The target is a DUF222 domain-containing protein from Nocardia, and the sequence used here may be just one domain of it. The binding site spans a largely hydrophobic helical surface and the more polar loops beside it.

Target sequence: MALDITAELITSDITPEYARYFPTNQGGHWLLSWLPEIPLTREQAINGMVLDETLSDPHLTDTATAMELAAHRARTLGTTLAAVVIRLSIRILEREAPEPPTPIPPPMTPSQPPEPIPTP

The binder is a nanobody, starting from: QVQLQESGGGLVQSGGSLRLSCAASRNVSFMFHAGWYRQAPGNQRELVASITLRGITHYVDSVKGRFTISRDIAENTVYLQMNSLNPEDTAVYYCKGIFVEDFDVEPYWGKGTQVTVSS

The two are predicted to dock like this:
């Protein structure tokens, strides 16, 4: 399992959850697809994506240490492991197929339509 | 309180098949992770197969291609389809489930079901 980390989007090769960067006039913040109400730093967004991948690992149930690390990661996001598990579980149950991540919004410049073909 | 109940064990001839079921008690969270373990006499309990809520699975090498773990989320039940059984598969099979209870995430074990494969 691995994360793909770009300047504005973090995605996973094993889950449909993602993190997206939202610029503001005063810098910006990250949001997790499964925890959208908490503005996050980049490091917290990475931690949230790592937490989701960890909870999706079929080997997780074999070690108490992995569960405690997952609980620690949840606390760095201002939440609990139980709340994370409930939240992710609801999202999984509401999906039959993963949706692709939405495209990153373009930079704050105007959209430019294709140049019209000149006519004589 | 979470309770797990295994069923489907029994005596089967070599080459045969069995389907184990593990149902969680009512009024609990669904299992976000579940697994089957087995213990033969004189051995330690070992993982056989596991499945996550997203449906990601893992199998120990000795059962790959013969056993299939699956789940029914709505019934809060996990299954183990065991095909091409041989005497080395003889063991007590245990279900393990991970649940949210109160404010904690906790593992629970079933009481086990005997699988005996005769020659």
């Amino acid at each position: 399992m691995a994360l793909d980390i770009t300047a504005e989007l973090i995605t996973s090769d094993i889950t449909p959850e993602y993190a997206r960067y939202f610029p503001t006039n005063q810098g910006g913040h990250w949001l997790l697809s499964w925890l959208p109400e908490i503005p996050l730093t980049r490091e917290q967004a990475i931690n949230g994506m790592v937490l989701d991948e960890t909870l999706s690992d079929p080997h997780l149930t074999d070690t108490a240490t992995a569960m405690e690390l997952a609980a620690h990661r949840a606390r760095t996001l201002g939440t609990t492991l139980a709340a994370v598990v409930i939240r992710l579980s609801i999202r999984i149950l509401e999906r039959e197929a993963p949706e692709p991540p939405t495209p990153i919004p373009p930079p704050m410049t105007p959209s430019q339509p294709p140049e019209p073909i000149p006519t004589p | 309180q979470v309770q797990l109940q295994e069923s489907g064990g029994g005596l089967v001839q070599s080459g045969g098949s069995l389907r184990l079921s593990c149902a969680a008690s009512r009024n609990v969270s669904f299992m976000f992770h579940a697994g089957w373990y087995r213990q033969a006499p004189g051995n330690q309990r070992e993982l056989v197969a596991s499945i996550t809520l997203r449906g990601i699975t893992h199998y120990v090498d000795s059962v790959k291609g013969r056993f299939t773990i699956s789940r029914d989320i709505a019934e809060n039940t996990v299954y183990l389809q065991m095909n091409s059984l041989n005497p080395e598969d003889t063991a007590v099979y245990y279900c393990k489930g991970i649940f949210v209870e109160d404010f904690d995430v906790e593992p629970y074990w079933g009481k086990g079901t005997q699988v005996t494969v005769s020659s």

Residues are numbered sequentially along each chain, not by an antibody scheme. All structures and outcomes here are computed, so real binding may differ.

At the start, the nanobody's CDR1 and CDR3 loops lay hydrophobic side chains against target M67, L81, A82, V85 and S89, while CDR2 covers target S56, P58 and I92. Each round makes two replacements in the best design so far and is judged against it.

What happens with S50→I + R54→M, both in CDR2? Predicted affinity decreases sharply. Binder S50 only grazes target P58, but R54 forms salt bridges with target E17 and D52 and a hydrogen bond to S56. Methionine can supply neither kind of bond, a plausible cause, though isoleucine may contribute too. The variant has no reliably modelled binding position, so its contacts can't be read.

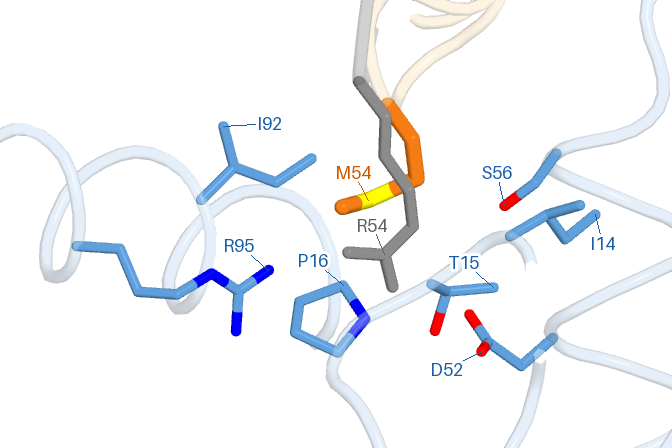
R54→M near target D52, S56 and R95, with the old side chain gray, the new one orange and target residues blue. Dashes in these pictures mark polar contacts in a single prediction; the discussion ignores those that don't recur across predictions.

How does CDR3 take F103→Y + V105→F? The pair scores below the starting design. Tyrosine trades a glancing contact with target A82 for one with T80, and phenylalanine meets target M67 and L81 just as valine does. The larger ring finds no new partners, but the contacts don't explain the drop.

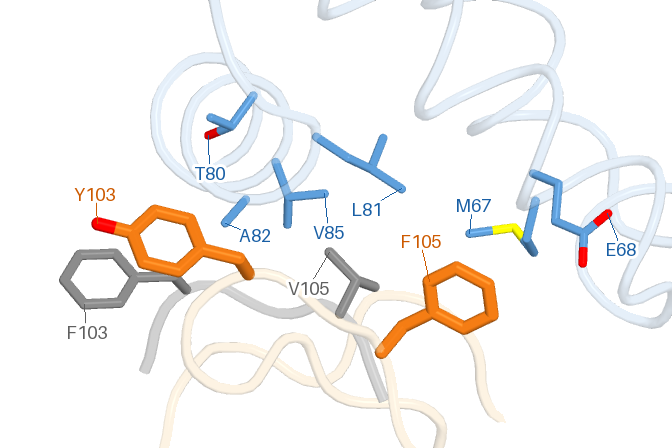
V105→F + F103→Y, with target M67, T80, L81 and A82.

What about L53→I + I98→L, in CDR2 and CDR3? The exchange is predicted to be neutral. Isoleucine 53 keeps target I92 but lets go of S89, while leucine 98 settles against target L60, T61 and M67, where isoleucine makes little contact. The effects may be small or may cancel, and the starting design stays.

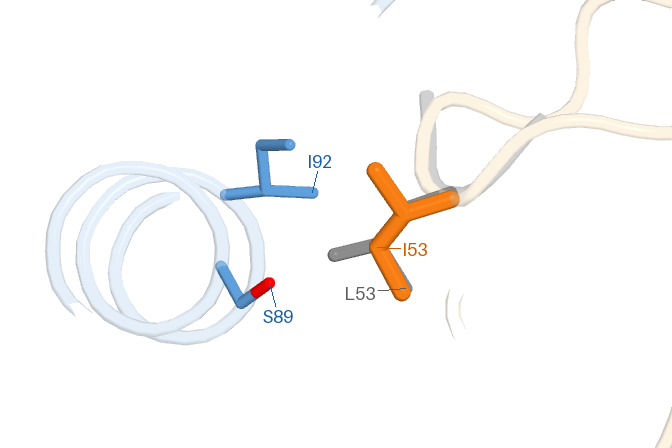
L53→I beside target S89 and I92.

Where does I56→P + V105→T lead? Predicted binding is reduced. Proline in CDR2 keeps target S56 but loses P58, and nearby binder R54 loses its hydrogen bond to S56 and its contact with T15. In CDR3, threonine holds target M67 but not L81. A distorted loop or a hydroxyl on a greasy patch could each be responsible.

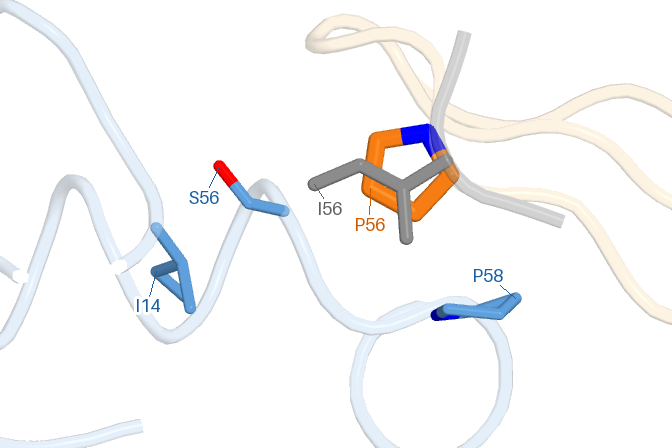
I56→P with target I14, S56 and P58.

What do two added hydroxyls, F30→Y + F32→Y, do in CDR1? They are expected to hurt. Tyrosine 30 keeps target S89 and adds L93, and tyrosine 32 retains target L55, M67 and V85. Lost contacts therefore aren't the explanation. One possibility is the cost of placing a polar group among the hydrophobic neighbours of position 32.

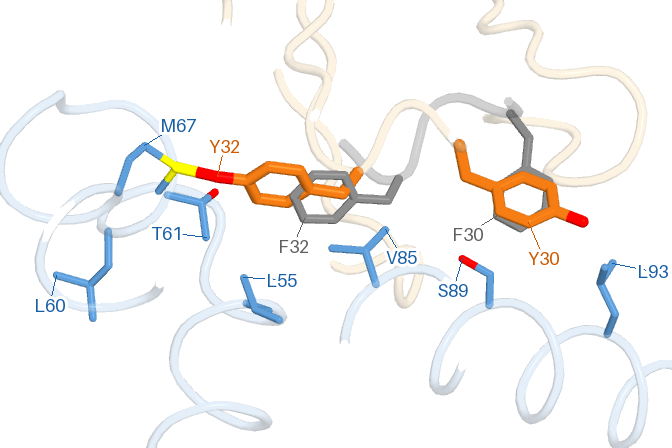
F32→Y + F30→Y among target L55, M67, V85, S89 and L93.

How does CDR2 respond to R54→L + H58→S? Predicted affinity decreases. Leucine lies against target T15, P16 and I92, but the arginine's salt bridges and hydrogen bond are gone. Serine 58 still reaches target P58 and loses H59. Removing the positive charge near target R95 should ease repulsion, yet any such relief is apparently outweighed.

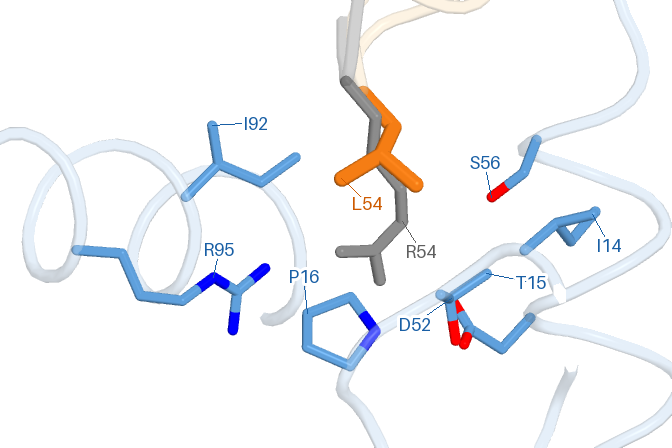
R54→L with target T15, P16, D52, S56 and I92.

And H33→N + R54→Y, in CDR1 and CDR2? This design scores below the start as well. Asparagine gains a hydrogen bond to target T61 and gives up P58. Tyrosine fills much of the arginine's space and hydrogen bonds to target D52. A neutral hydroxyl may be a poor substitute for a positive charge here, although the asparagine could share the cost.

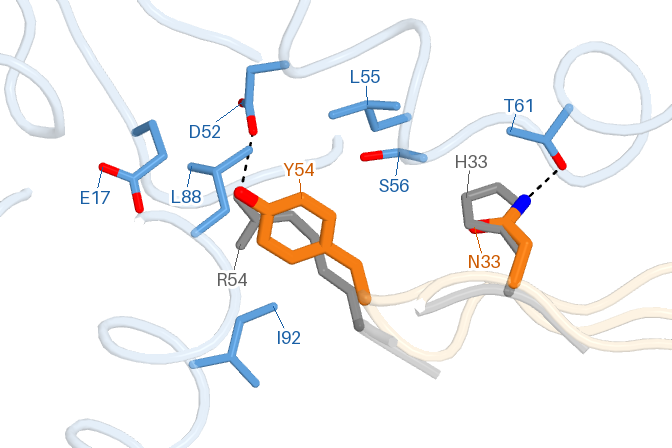
R54→Y + H33→N near target E17, D52, S56 and T61.

What comes of L53→I + F103→I? Predicted binding is unchanged, and neither replacement is kept. Isoleucine 53 again touches target I92 without S89. At position 103, isoleucine skims target A82 much as phenylalanine does, suggesting that this edge of CDR3 has little need for a ring.

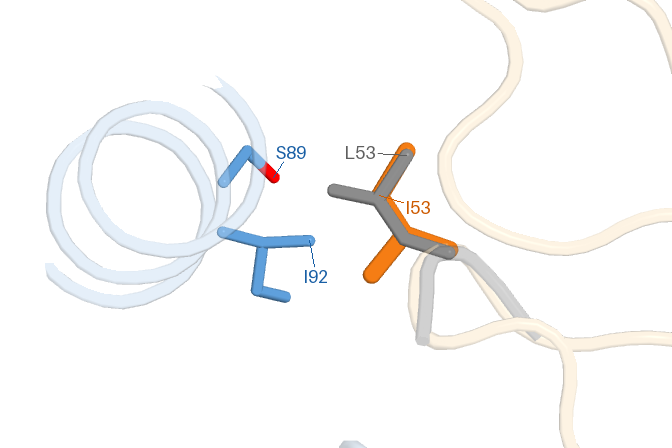
L53→I next to target S89 and I92.

How do the CDR3 neighbours I98→F + F99→V fare? Predicted affinity increases, and both are carried forward. Phenylalanine 98 rests against target T61 and M67, which isoleucine only brushes, and a broad ring suits methionine's flexible, sulfur-containing side chain. Binder F30 also gains target V85, while F32 loses L55. Position 99 has no consistent target contact either way, making the new ring the likelier contributor, though valine could affect loop shape.

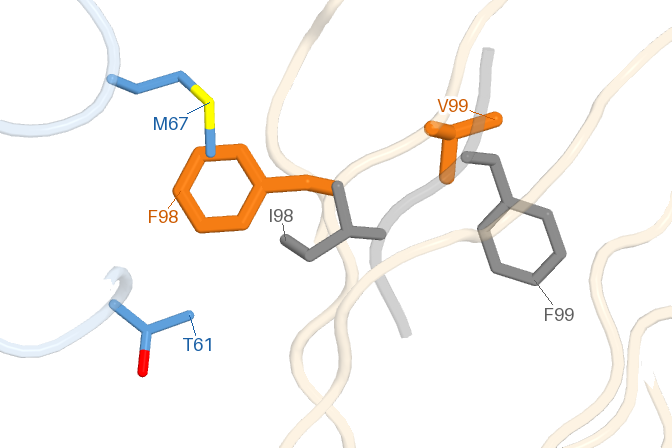
I98→F + F99→V, with target T61 and M67.

What is the effect of T52→N + T57→R in CDR2? The pair is predicted to be beneficial and joins the best design so far. Binder T52 lies along target S56, D57 and P58; asparagine touches only S56 but hydrogen bonds to its backbone. Position 57 stays at the fringe of target P58.

Around them, binder H33 moves from target P58 and T61 to M67, L53 gains target L55, and F98 gains target T63, while I56 loses target S56. The new bond may help seat the loops differently, though neither replacement is tested alone.

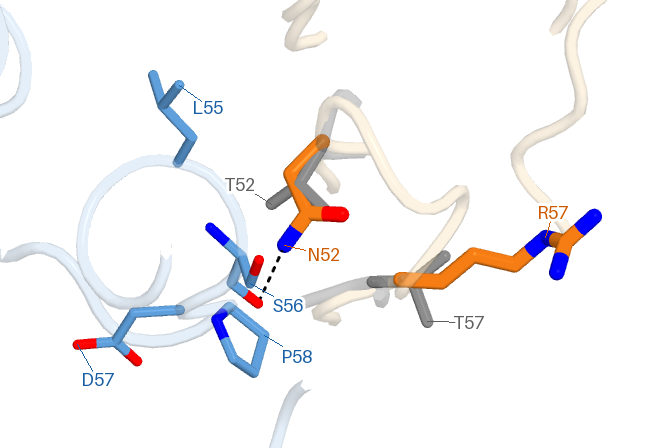
T52→N + T57→R along target S56, D57 and P58.

What follows from I56→K + D104→E? Predicted binding is improved, and both replacements stay. Lysine in CDR2 preserves the contact with target P58 and adds a hydrogen bond to the backbone of target I14, which isoleucine's side chain cannot make. Position 104 in CDR3 hardly meets target A82 with either acid, so the long, amine-tipped lysine is the more likely source of the gain.

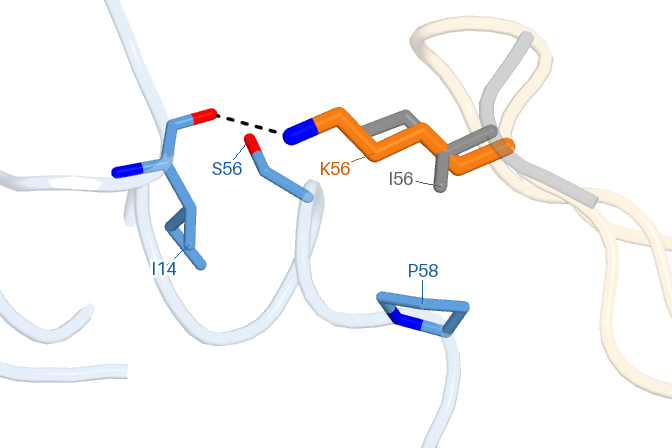
I56→K with target I14, S56 and P58.

Now what about F32→Y + K56→R? The combination scores far below the best design so far. Arginine keeps the bond to target I14, and tyrosine adds target L55 to M67 and V85. However, binder H33 leaves target T63 and M67 for a hydrogen bond to D62, and F98 loses T63. Tyrosine 32 has now appeared in two losing pairs, which casts suspicion on its hydroxyl without isolating it.

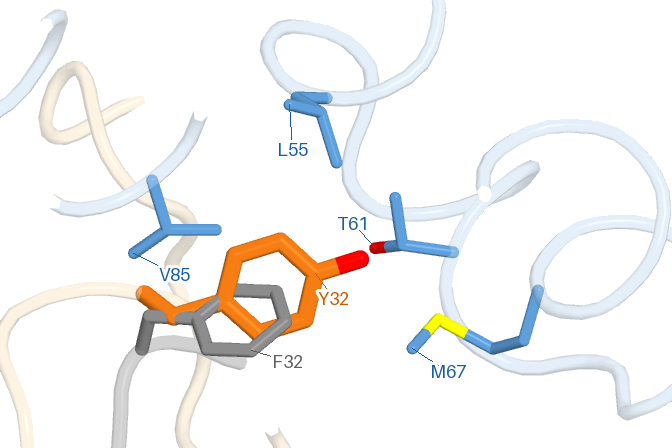
F32→Y among target L55, T61, M67 and V85.

How do the smaller residues of N52→S + R54→T perform? They are expected to hurt. Serine preserves the backbone hydrogen bond to target S56, and threonine also bonds to S56 and touches I92. Missing are the salt bridge to target D52, binder H33's contacts with target T63 and M67, and binder H58's bond to target H59. Like the earlier variants at position 54, this points to the value of its charge.

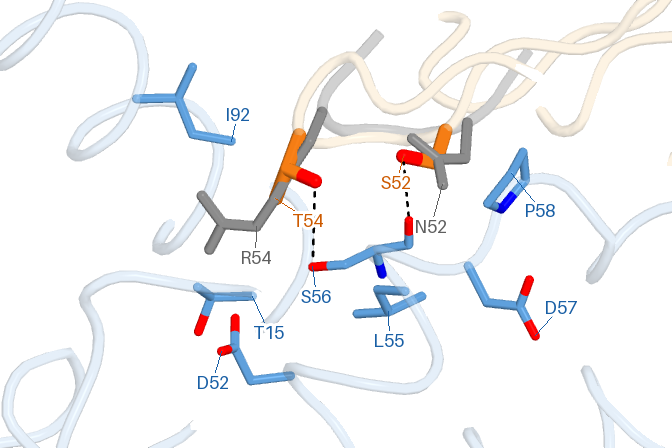
R54→T + N52→S beside target D52, S56, P58 and I92.

What does F98→L + F103→W do to CDR3? Predicted affinity decreases steeply. Leucine keeps target M67 but loses T63, and tryptophan only skims target A82 and I86. Binder F32 and H33 both lose M67, and K56 loses its bond to target I14. The ring at 98 may support the neighbouring contacts, though the bulky tryptophan could also disturb them.

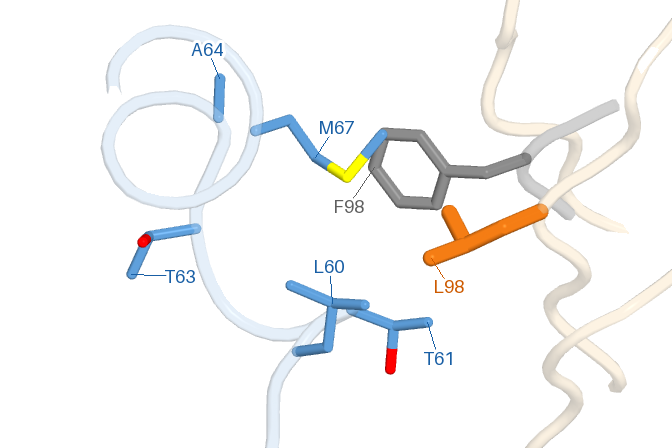
F98→L with target T61, T63, A64 and M67.

How does H58→R + F98→M compare? It is predicted to be deleterious. Arginine stays against target P58 but exchanges the hydrogen bond to H59 for one to the backbone of L60. Methionine reaches target T63 and M67, as phenylalanine does. Even so, binder H33 loses both of those residues and K56 loses its bond to target I14, so matching local contacts may not preserve the wider fit.

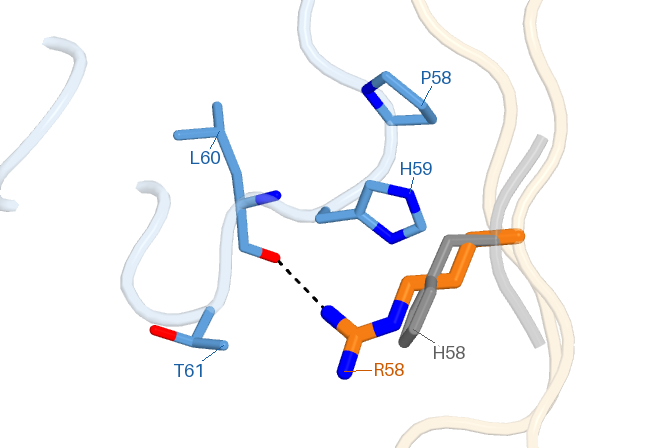
H58→R near target P58, H59 and L60.

What changes with R57→K + F103→S? The pair is predicted to be neutral and is not adopted. Either basic residue at 57 only grazes target P58, and serine 103 sits loosely by target T80 and A82. That a whole ring can go with so little effect again suggests position 103 is peripheral.

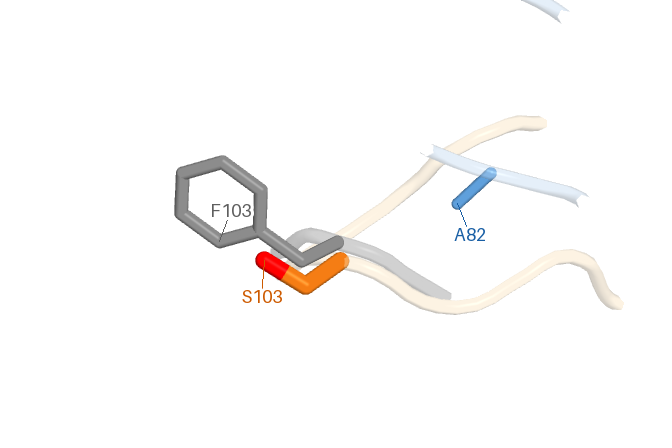
F103→S beside target A82.

What is the result of N52→R + F98→L? Predicted binding is greatly reduced, and the nanobody shifts on the target. Arginine bonds to the backbone of target L60 instead of S56, and leucine again loses target T63. Binder F32 and H33 lose M67, H33 also loses T63, and framework I73 picks up target L93. Arginine may be too long for this spot, but leucine 98 is common to two large drops, so the cause stays uncertain.

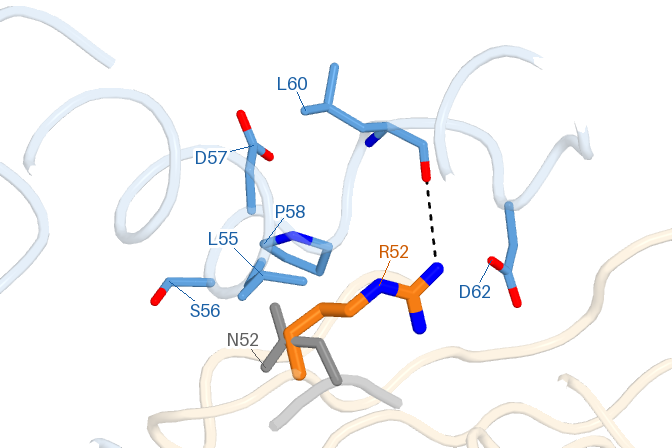
N52→R with target S56, P58 and L60.

What happens on trimming to F32→G + V100→A? The design scores far below the best so far. Binder F32 covers target M67 and V85, and V100 covers target A82, V85 and I86. Glycine and alanine probably leave much of that surface bare, and glycine may loosen CDR1. No dependable complex is predicted, so the effects can't be separated.

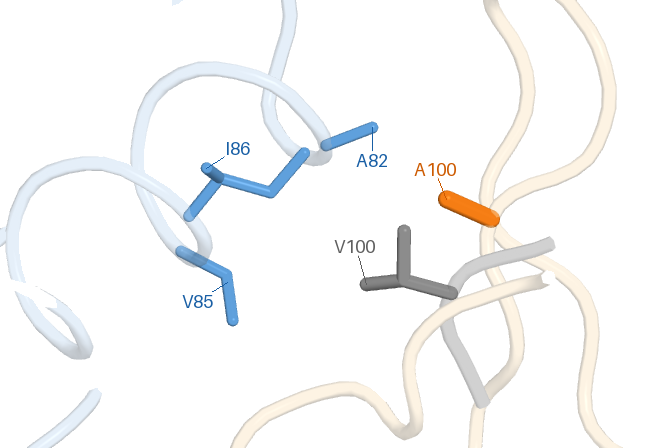
V100→A against target A82, V85 and I86.

The best design overall emerges from round 11 and carries T52→N + I56→K + T57→R + I98→F + F99→V + D104→E. It scores far above the start, with a confidently predicted interface.

Final sequence: QVQLQESGGGLVQSGGSLRLSCAASRNVSFMFHAGWYRQAPGNQRELVASINLRGKRHYVDSVKGRFTISRDIAENTVYLQMNSLNPEDTAVYYCKGFVVEDFEVEPYWGKGTQVTVSS

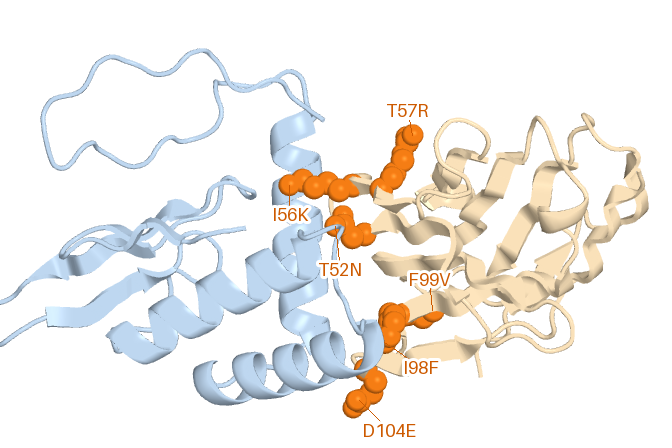
The final complex, with the target pale blue, the binder pale orange and side chains that differ from the start as orange spheres.

What does this target want from a binder? On its helices, the predictions favor hydrophobic cover. Binder F32, H33 and F98 gather around target M67, while F30, V100 and V105 cover the face running from target L81 to S89, and L53 meets target L55, L88 and I92. Phenylalanine is the preferred choice at 32 and 98, with compact valines at 100 and 105.

On the polar side, the predictions favor well-placed hydrogen bond donors and a positive charge: binder N52 for the backbone of target S56, R54 for target D52, K56 for the backbone of target I14, and H58 for target H59. Binder positions 57 and 103 look more forgiving.

Since every replacement comes paired, the cautions are inferences. The predictions argue against an uncharged residue at binder position 54, tyrosine or glycine at 32, proline at 56, arginine at 52, and giving up the ring at 98. Extra contacts alone are not expected to help if the cluster around target M67 comes apart.